The target was a bacterial DUF86 domain-containing protein.

Target sequence: MSERGDASVIDRKILDAASKLGDPYKVLNDTLKSYLIKRIVELTQIIRRFEKKYGVNFKEFEGRNLLDQLGHTWEVEEDYYEWDRAVTELERLEEILMELV

Starting minibinder sequence: SSPALQKAVKDLDADVEIMKAVLKKLRKYMAKGKEGAKRVKVYGFVAKKLAEMIREDYPKVKALGDKGDKDVNKLLKEAKEAIAAYEALQ

This is the structural model for those sequences.
Amino acid sequence: MSERGDASVIDRKILDAASKLGDPYKVLNDTLKSYLIKRIVELTQIIRRFEKKYGVNFKEFEGRNLLDQLGHTWEVEEDYYEWDRAVTELERLEEILMELV
Amino acid sequence: SSPALQKAVKDLDADVEIMKAVLKKLRKYMAKGKEGAKRVKVYGFVAKKLAEMIREDYPKVKALGDKGDKDVNKLLKEAKEAIAAYEALQ
């Protein structure tokens, strides 16, 4: 397998493209920041939709054990799982972005 | 109202709602001084992106909405207020 050769070609193409726009390291850094910001906005939208649906934030939902109090239905369980993933990922992306600012 | 207007209103309303939530976090971390400084930078960038989104979505609602539509006018006012609140923190 020539994955190493293929990866090298891809890396060069990315660097060459970035160099046409300016300092390639600044361009790539700015691009990563923009991606992280976009994802943070998207995750905030998801979390806000669940907050509106259930009338509480995730911490309160877990702390009050609302999954069980609402009957532990399939819908509420899937919402809890998706909401938990969004909160967890948001925290992770915030931490990554903090390292870049 | 038309499907195009309904989408434009939904988009702008979501942007404004999220901007309000982000500005609340931004003010919270600004109040923490140095301990909040990195999070102030993070939420500052997020608020800037939302300001760009609001500025993009605002004219769509204004162009498609009827001048006398009270719900449209209220949303447009809320969007301007959200932008003004963001700009006051810079």
């Amino acid at each position: 397998m020539s994955e190493r050769g293929d990866a090298s070609v891809i890396d060069r193409k990315i660097l060459d493209a970035a160099s046409k726009l300016g300092d390639p390291y600044k361009v790539l850094n700015d691009t990563l920041k923009s991606y992280l910001i976009k994802r943070i906005v998207e995750l905030t939208q998801i979390i806000r939709r669940f907050e509106k649906k259930y009338g509480v934030n995730f911490k309160e939902f877990e702390g009050r054990n609302l999954l069980d109090q609402l009957g532990h239905t399939w819908e509420v369980e899937e919402d809890y799982y998706e909401w938990d993933r969004a909160v967890t990922e948001l925290e992770r992306l915030e931490e990554i972005l903090m390292e870049l600012v | 109202s038309s499907p195009a207007l309904q989408k434009a209103v939904k988009d702008l309303d979501a942007d404004v709602e999220i901007m309000k939530a982000v500005l609340k976090k931004l003010r919270k971390y600004m109040a923490k001084g140095k301990e909040g400084a990195k999070r102030v930078k993070v939420y500052g960038f997020v608020a800037k992106k939302l300001a760009e989104m609001i500025r993009e979505d605002y004219p769509k609602v204004k162009a498609l909405g009827d001048k006398g539509d009270k719900d449209v006018n209220k949303l447009l006012k809320e969007a301007k207020e959200a932008i003004a609140a963001y700009e006051a923190l810079q």

All structures and binding effects described here were computed rather than measured, and experiments might show otherwise.

The first mutant of the binder was Arg39Glu, in helix 2. The arginine formed a salt bridge with the target's Glu94 and rested against its Met98. Predicted binding was greatly reduced, and the starting design remained the parent, the best design so far and the basis of the next mutant. The glutamate made no salt bridge and only grazed Met98. Reversing the charge probably turned an attraction to Glu94 into a repulsion.

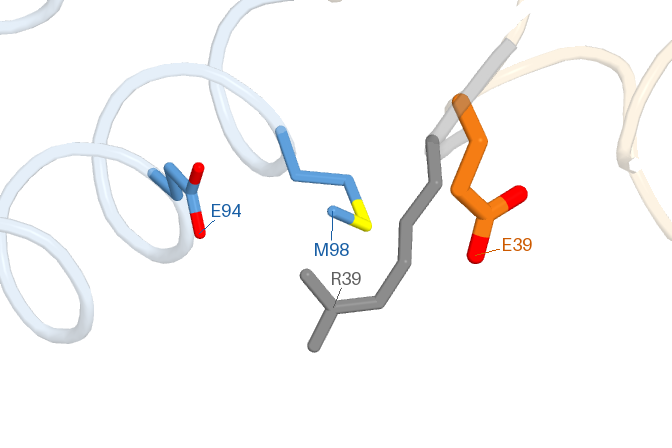
Arg39Glu beside target Glu94 and Met98, with the old side chain in gray, the new one in orange and target residues in blue. Here and below, any dashes link polar atoms that lie close in one sampled model; some don't hold up in repeat predictions, and the text doesn't count them.

Tyr43Asn, one turn along helix 2, replaced a tyrosine that lay against the target's Glu94 and was hydrogen-bonded to it. The replacement was predicted to be neutral and was not kept. Asparagine scarcely reached Glu94, but the binder's Lys25 gained a salt bridge to that residue, which may have made up for the loss.

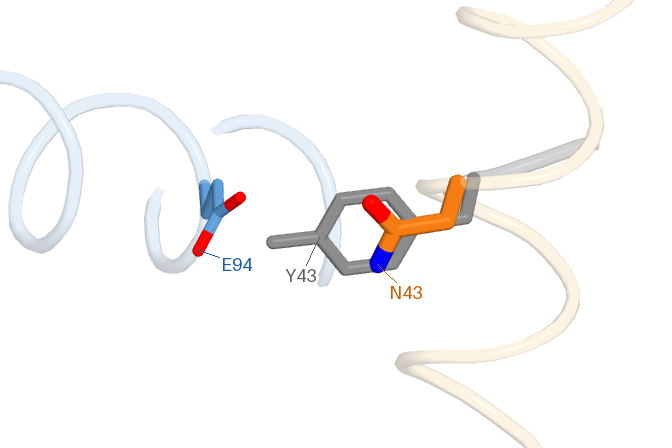
Tyr43Asn and the target's Glu94.

Farther along the same helix, Met53Val altered a residue in contact with the target's Val41. The modelled interface deteriorated. Valine made no lasting contact with the target, and although binder Ile18 and Phe45 picked up contacts, Glu17 and Val46 gave some up. The short, branched side chain presumably could not span the distance that methionine had covered.

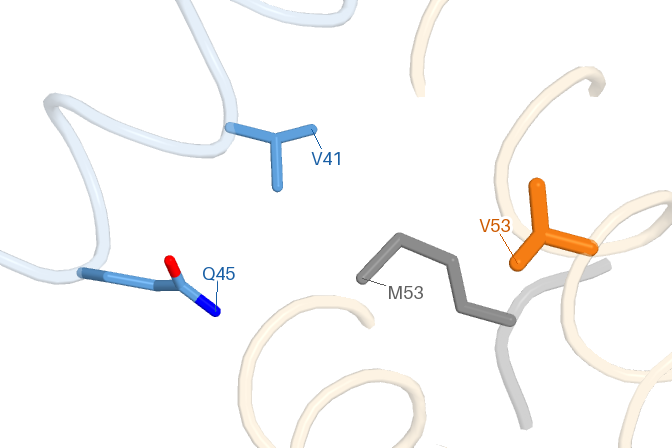
Met53Val with target Val41 and Gln45.

Met53Tyr put an aromatic ring in place of the same methionine next to the target's Val41. This mutant was inferior to the parent by the score. Tyrosine hardly met Val41, and a new salt bridge from binder Lys25 to target Glu94 did not offset the change. Taken with the valine result, this suggested that the position needed flexibility as well as reach.

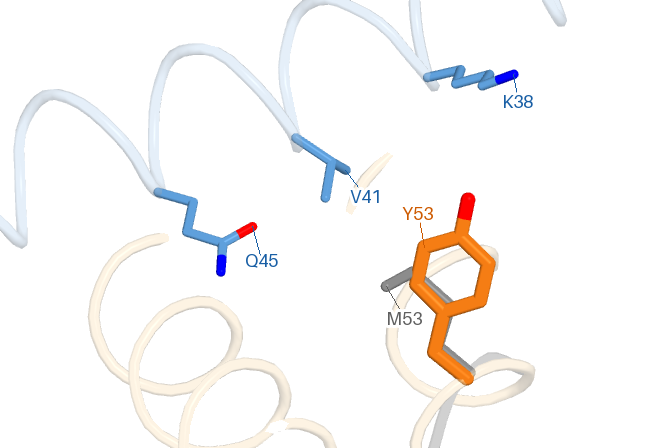
Met53Tyr with the target's Lys38, Val41 and Gln45.

In helix 1, Lys25Tyr replaced a lysine that made only marginal contact with the target's Glu94. Predicted affinity decreased. The tyrosine found no stable partner, and binder Glu17 no longer packed against target Lys52. Even without a settled salt bridge, the lysine may have supplied a useful positive charge near Glu94.

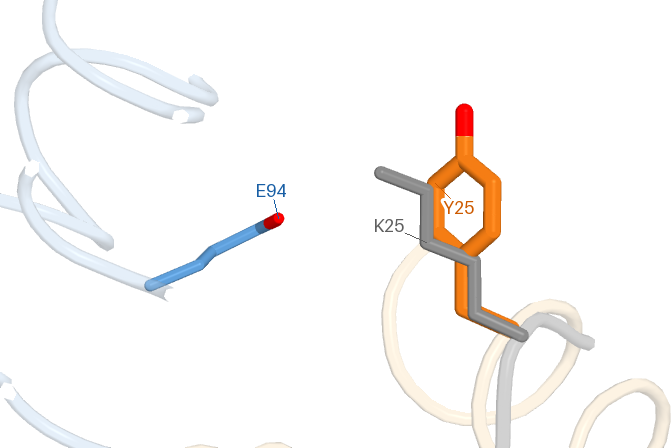
Lys25Tyr shown with target Glu94.

Glu17Arg reversed the charge of a helix 1 residue that lay against the target's Arg48 and Lys52 and formed salt bridges with both. The replacement was predicted to be deleterious. The salt bridges vanished, and the arginine brought its positive charge close to Lys52. That unfavorable pairing probably outweighed the packing gained by binder Ile18 on target Val41 and by binder Ala21 on target Arg48.

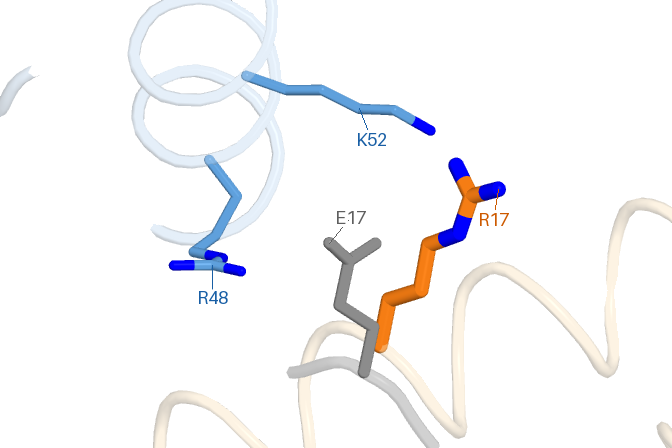
Glu17Arg opposite target Arg48 and Lys52.

The neighboring binder residue, which sat against the target's Thr44 and Gln45, was enlarged in Ile18Tyr. Predicted binding was reduced. The tyrosine contacted target Ile40, Val41 and Thr44, but the binder shifted its position, so that its Glu17 parted from target Lys52 and its Val42 from target Leu97. The ring appeared too large to fit without displacing other parts of the interface.

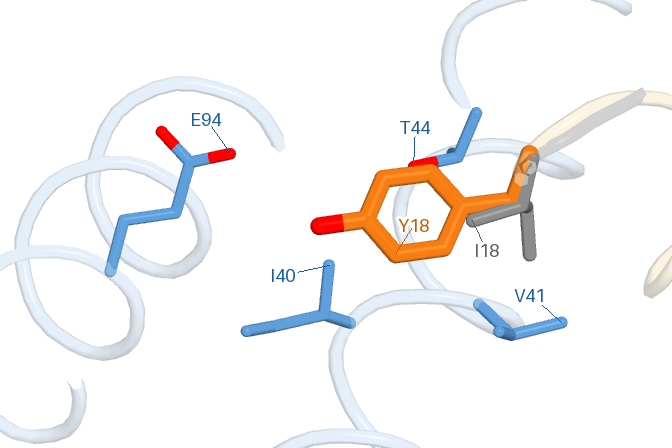
Ile18Tyr with target Ile40, Val41, Thr44 and Glu94, the old binder superimposed on the new pose.

Val46Tyr changed a helix 2 residue that rested on the target's Ile40. The modelled interface deteriorated severely. The mutant could not be placed on the target with any confidence, so no new contacts could be assigned. A likely explanation was that the valine occupied a tight space in the middle of the interface, with no room for an aromatic ring.

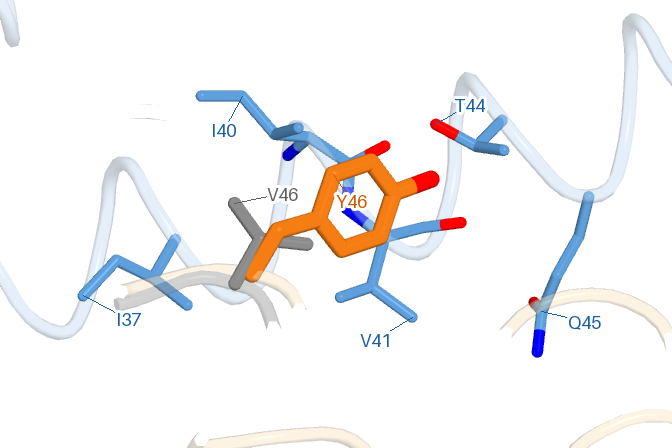
Val46Tyr superimposed on the parent's pose, with target Ile37, Ile40, Val41, Thr44 and Gln45.

With Glu17Val, the glutamate paired with the target's Arg48 and Lys52 gave way to an uncharged, branched residue. Predicted affinity decreased relative to the parent. Valine had no persistent contact with the target, while binder Lys25 gained a salt bridge to target Glu94. Loss of the glutamate's ion pairs may have contributed, as may the poor suitability of a β-branched side chain for a helix.

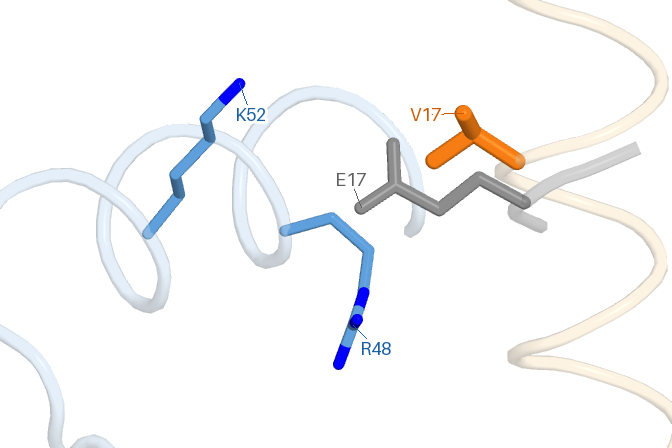
Glu17Val with the target's Arg48 and Lys52.

Lys49Ile replaced a helix 2 lysine whose side chain lay along the target's Ile37. By the score, the mutant was far inferior. Isoleucine still touched Ile37, as binder Val46 now did too, but binder Met53 lost its contact with target Val41. Branching near the backbone may have disturbed the local fit, although these modest changes did not explain so large an effect.

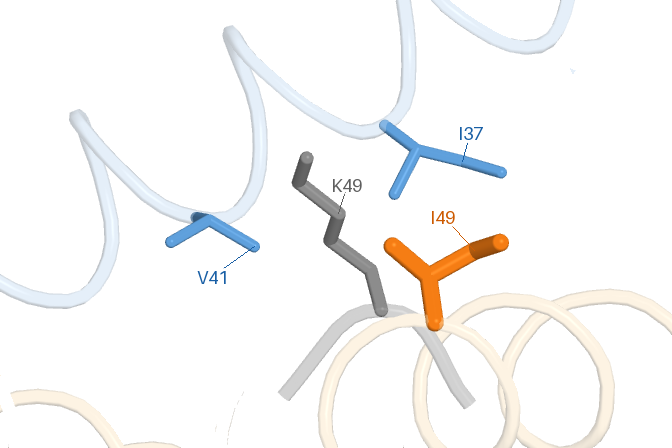
Lys49Ile beside target Ile37 and Val41.

Lys49Trp exchanged the same lysine, the partner of the target's Ile37, for a broad aromatic side chain. Predicted binding was essentially unchanged, and the lysine was retained. Tryptophan covered both Ile37 and Val41 of the target, while binder Met53 again lost Val41. Unlike isoleucine, it may have been tolerated because it took over the surface that the methionine had left.

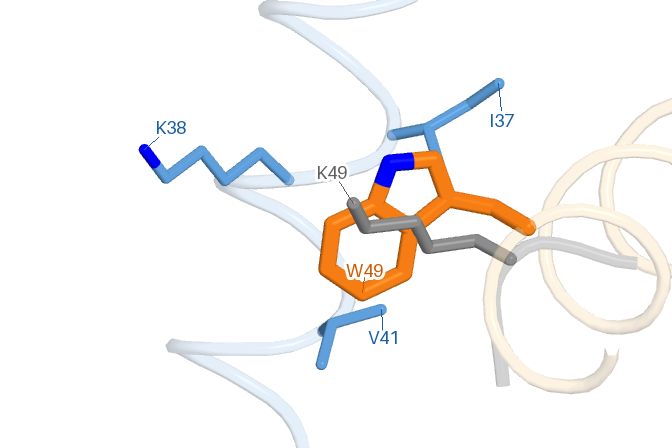
Lys49Trp with the target's Ile37, Lys38 and Val41.

In Phe45Leu, the residue replaced was a helix 2 phenylalanine touching the target's Ile37 and Val101. Predicted binding improved, and this mutant became the parent. Leucine kept the contact with Ile37 and gave up Val101. Elsewhere, binder Ile18 reached target Val41, and binder Lys25 formed a salt bridge with target Glu94. The smaller hydrophobic side chain may have let both helices settle more favorably on the target.

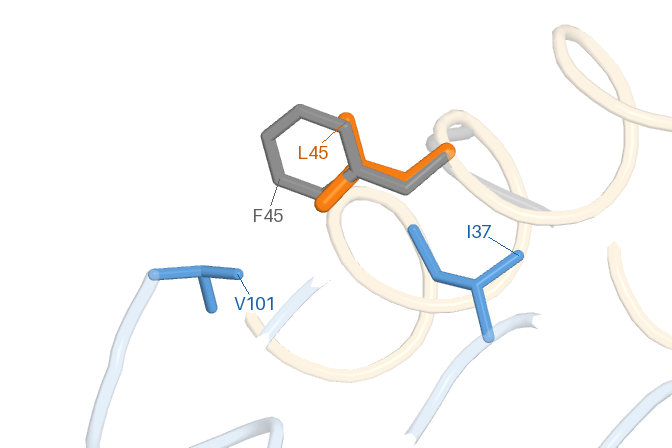
Phe45Leu shown with target Ile37 and Val101.

Tyr43Asn was then made in the Leu45 parent, again removing the ring and hydroxyl group that engaged the target's Glu94. Predicted affinity stayed about level, and the replacement was not carried forward. Asparagine only brushed Glu94. Binder Arg39 gained a salt bridge with target Glu91, whereas binder Glu17 lost its bridge to target Lys52 and binder Ile18 left target Val41. In both backgrounds the tyrosine seemed dispensable, perhaps because nearby basic residues could engage this acidic patch without it.

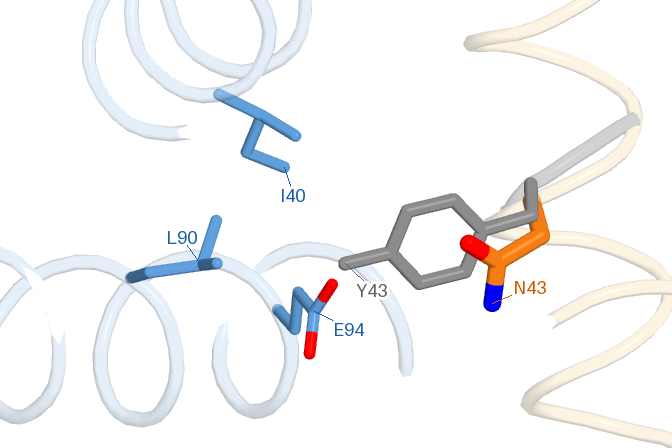
Tyr43Asn with target Ile40, Leu90 and Glu94.

Ala14Ser added a hydroxyl group to a helix 1 residue that was just within reach of the target's Gln45. The effect was predicted to be neutral, so the parent stood. Serine formed a hydrogen bond with Gln45, while binder Ile18 lost contact with target Val41. An exposed hydrogen bond often yields little because it replaces bonds to water, and that may have been the case here.

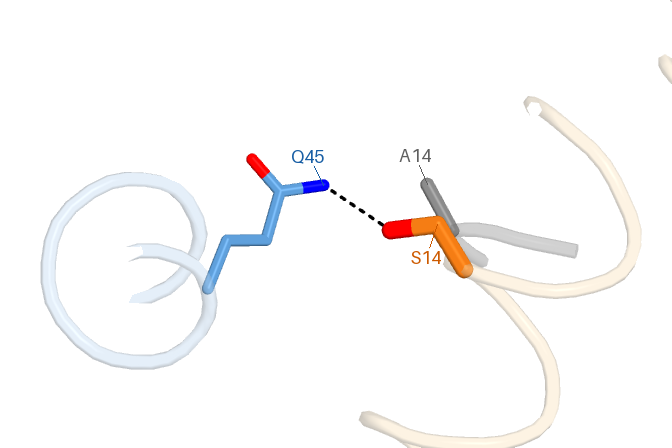
Ala14Ser next to the target's Gln45.

Glu17Ala truncated the glutamate that formed salt bridges with the target's Arg48 and Lys52. The mutant was about equal to the parent by the score and was not adopted. Alanine made only glancing contact with Arg48, and the links from binder Ile18 to target Val41 and from binder Lys25 to target Glu94 also lapsed. The glutamate's salt bridges thus appeared inessential, at least in this parent. Arginine and valine may have suffered more from their own properties, like charge and β-branching respectively, though they were tested before Leu45 was present.

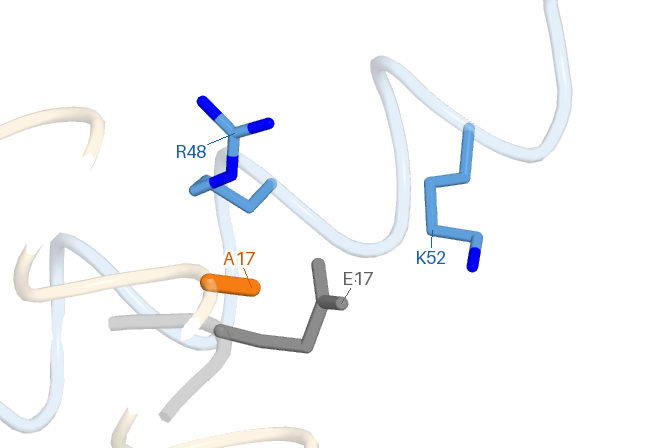
Glu17Ala shown with target Arg48 and Lys52.

Ile18Ala shortened a helix 1 side chain that, in this parent, contacted the target's Val41, Thr44 and Gln45. The modelled interface improved, and the design carrying Phe45Leu + Ile18Ala became the parent. Alanine itself touched only Thr44, but its neighbors in the binder gained partners on the target: Asp13 formed a salt bridge with Lys52, Ala14 packed against Gln45, and Asp15 made a hydrogen bond to Gln45. Removing bulk probably let this part of helix 1 approach more closely, in keeping with the opposite effect of tyrosine at the same position.

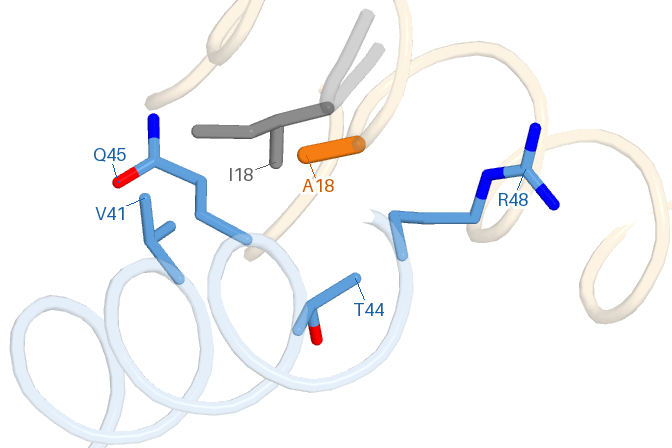
Ile18Ala with target Val41, Thr44, Gln45 and Arg48.

One turn along helix 1, Ala21Leu enlarged a residue lying against the target's Arg48. Predicted binding was little changed, and alanine was kept. Leucine rested on target Thr44 instead, and the salt bridge between binder Asp13 and target Lys52 was lost. The new hydrophobic contact and the lost interactions may have roughly cancelled.

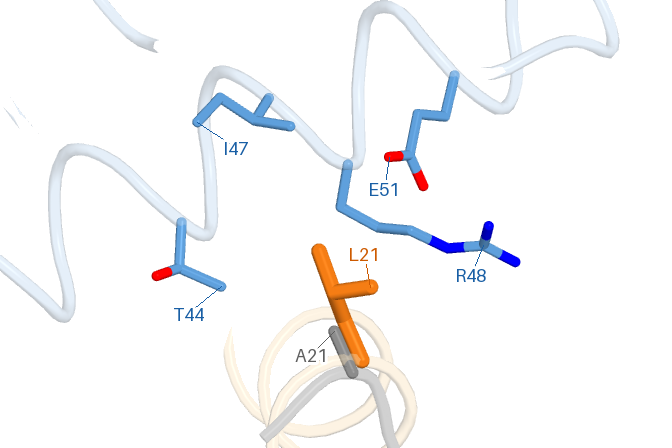
Ala21Leu with the target's Thr44, Ile47, Arg48 and Glu51.

Ala14His replaced the alanine that now sat against the target's Gln45. This replacement was predicted to be neutral and left the parent in place. Histidine maintained the contact with Gln45 and extended to target Arg49. Since neither serine nor histidine made much difference, position 14 probably lay at a permissive edge of the interface, where extra contact earned little.

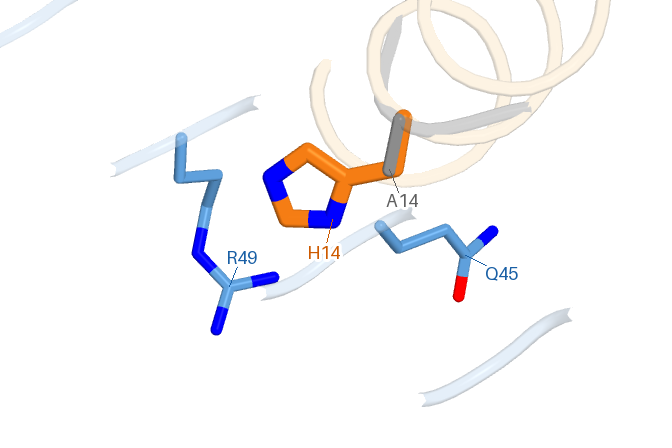
Ala14His beside target Gln45 and Arg49.

The best design overall was Ile18Ala + Phe45Leu. It was far superior to the starting design by the score, and its interface was predicted with confidence.

Final sequence: SSPALQKAVKDLDADVEAMKAVLKKLRKYMAKGKEGAKRVKVYGLVAKKLAEMIREDYPKVKALGDKGDKDVNKLLKEAKEAIAAYEALQ

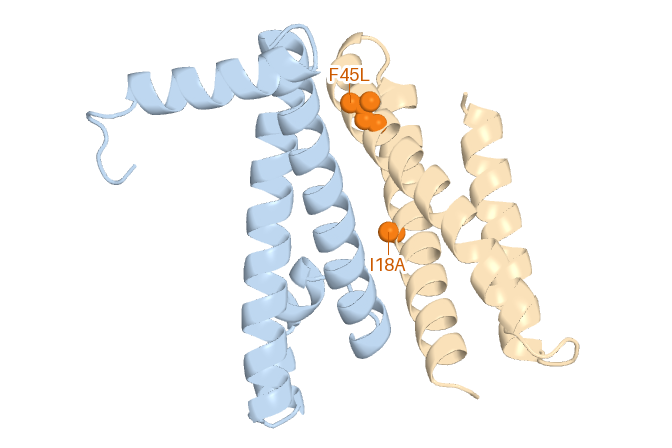
The whole final complex, with the target in pale blue, the binder in pale orange and the side chains that differ from the start as orange spheres.

The predictions favored a binder whose helix 2 laid moderately sized nonpolar side chains along the target's hydrophobic surface: Val42 on target Leu97 and Met98, Leu45 on Ile37, Val46 on Ile40, and Leu50 and the long, flexible Met53 on Val41. Binder lysines 38, 41 and 49 added packing against target Met98, Val101 and Ile37, respectively. Leucine was preferred to phenylalanine at position 45, and position 49 accepted lysine or tryptophan. Opposite the target's Glu94, positive charge was favored, above all at binder Arg39 and also at Lys25, whereas the hydrogen bond from Tyr43 was optional.

On helix 1, the predictions favored a small residue at position 18, facing target Thr44, which apparently allowed binder Asp13 and Asp15 to reach target Lys52 and Gln45. Position 17, facing target Arg48 and Lys52, was served by glutamate or alanine, and positions 14 and 21 took larger residues without benefit. The binder features to avoid were an acid at 39, tyrosine at 46 and isoleucine at 49, followed by tyrosine at 18, 25 or 53, valine at 17 or 53, and positive charge at 17. Both gains in predicted binding came from making a side chain smaller, which suggested that this target rewarded close seating of the two helices more than added bulk.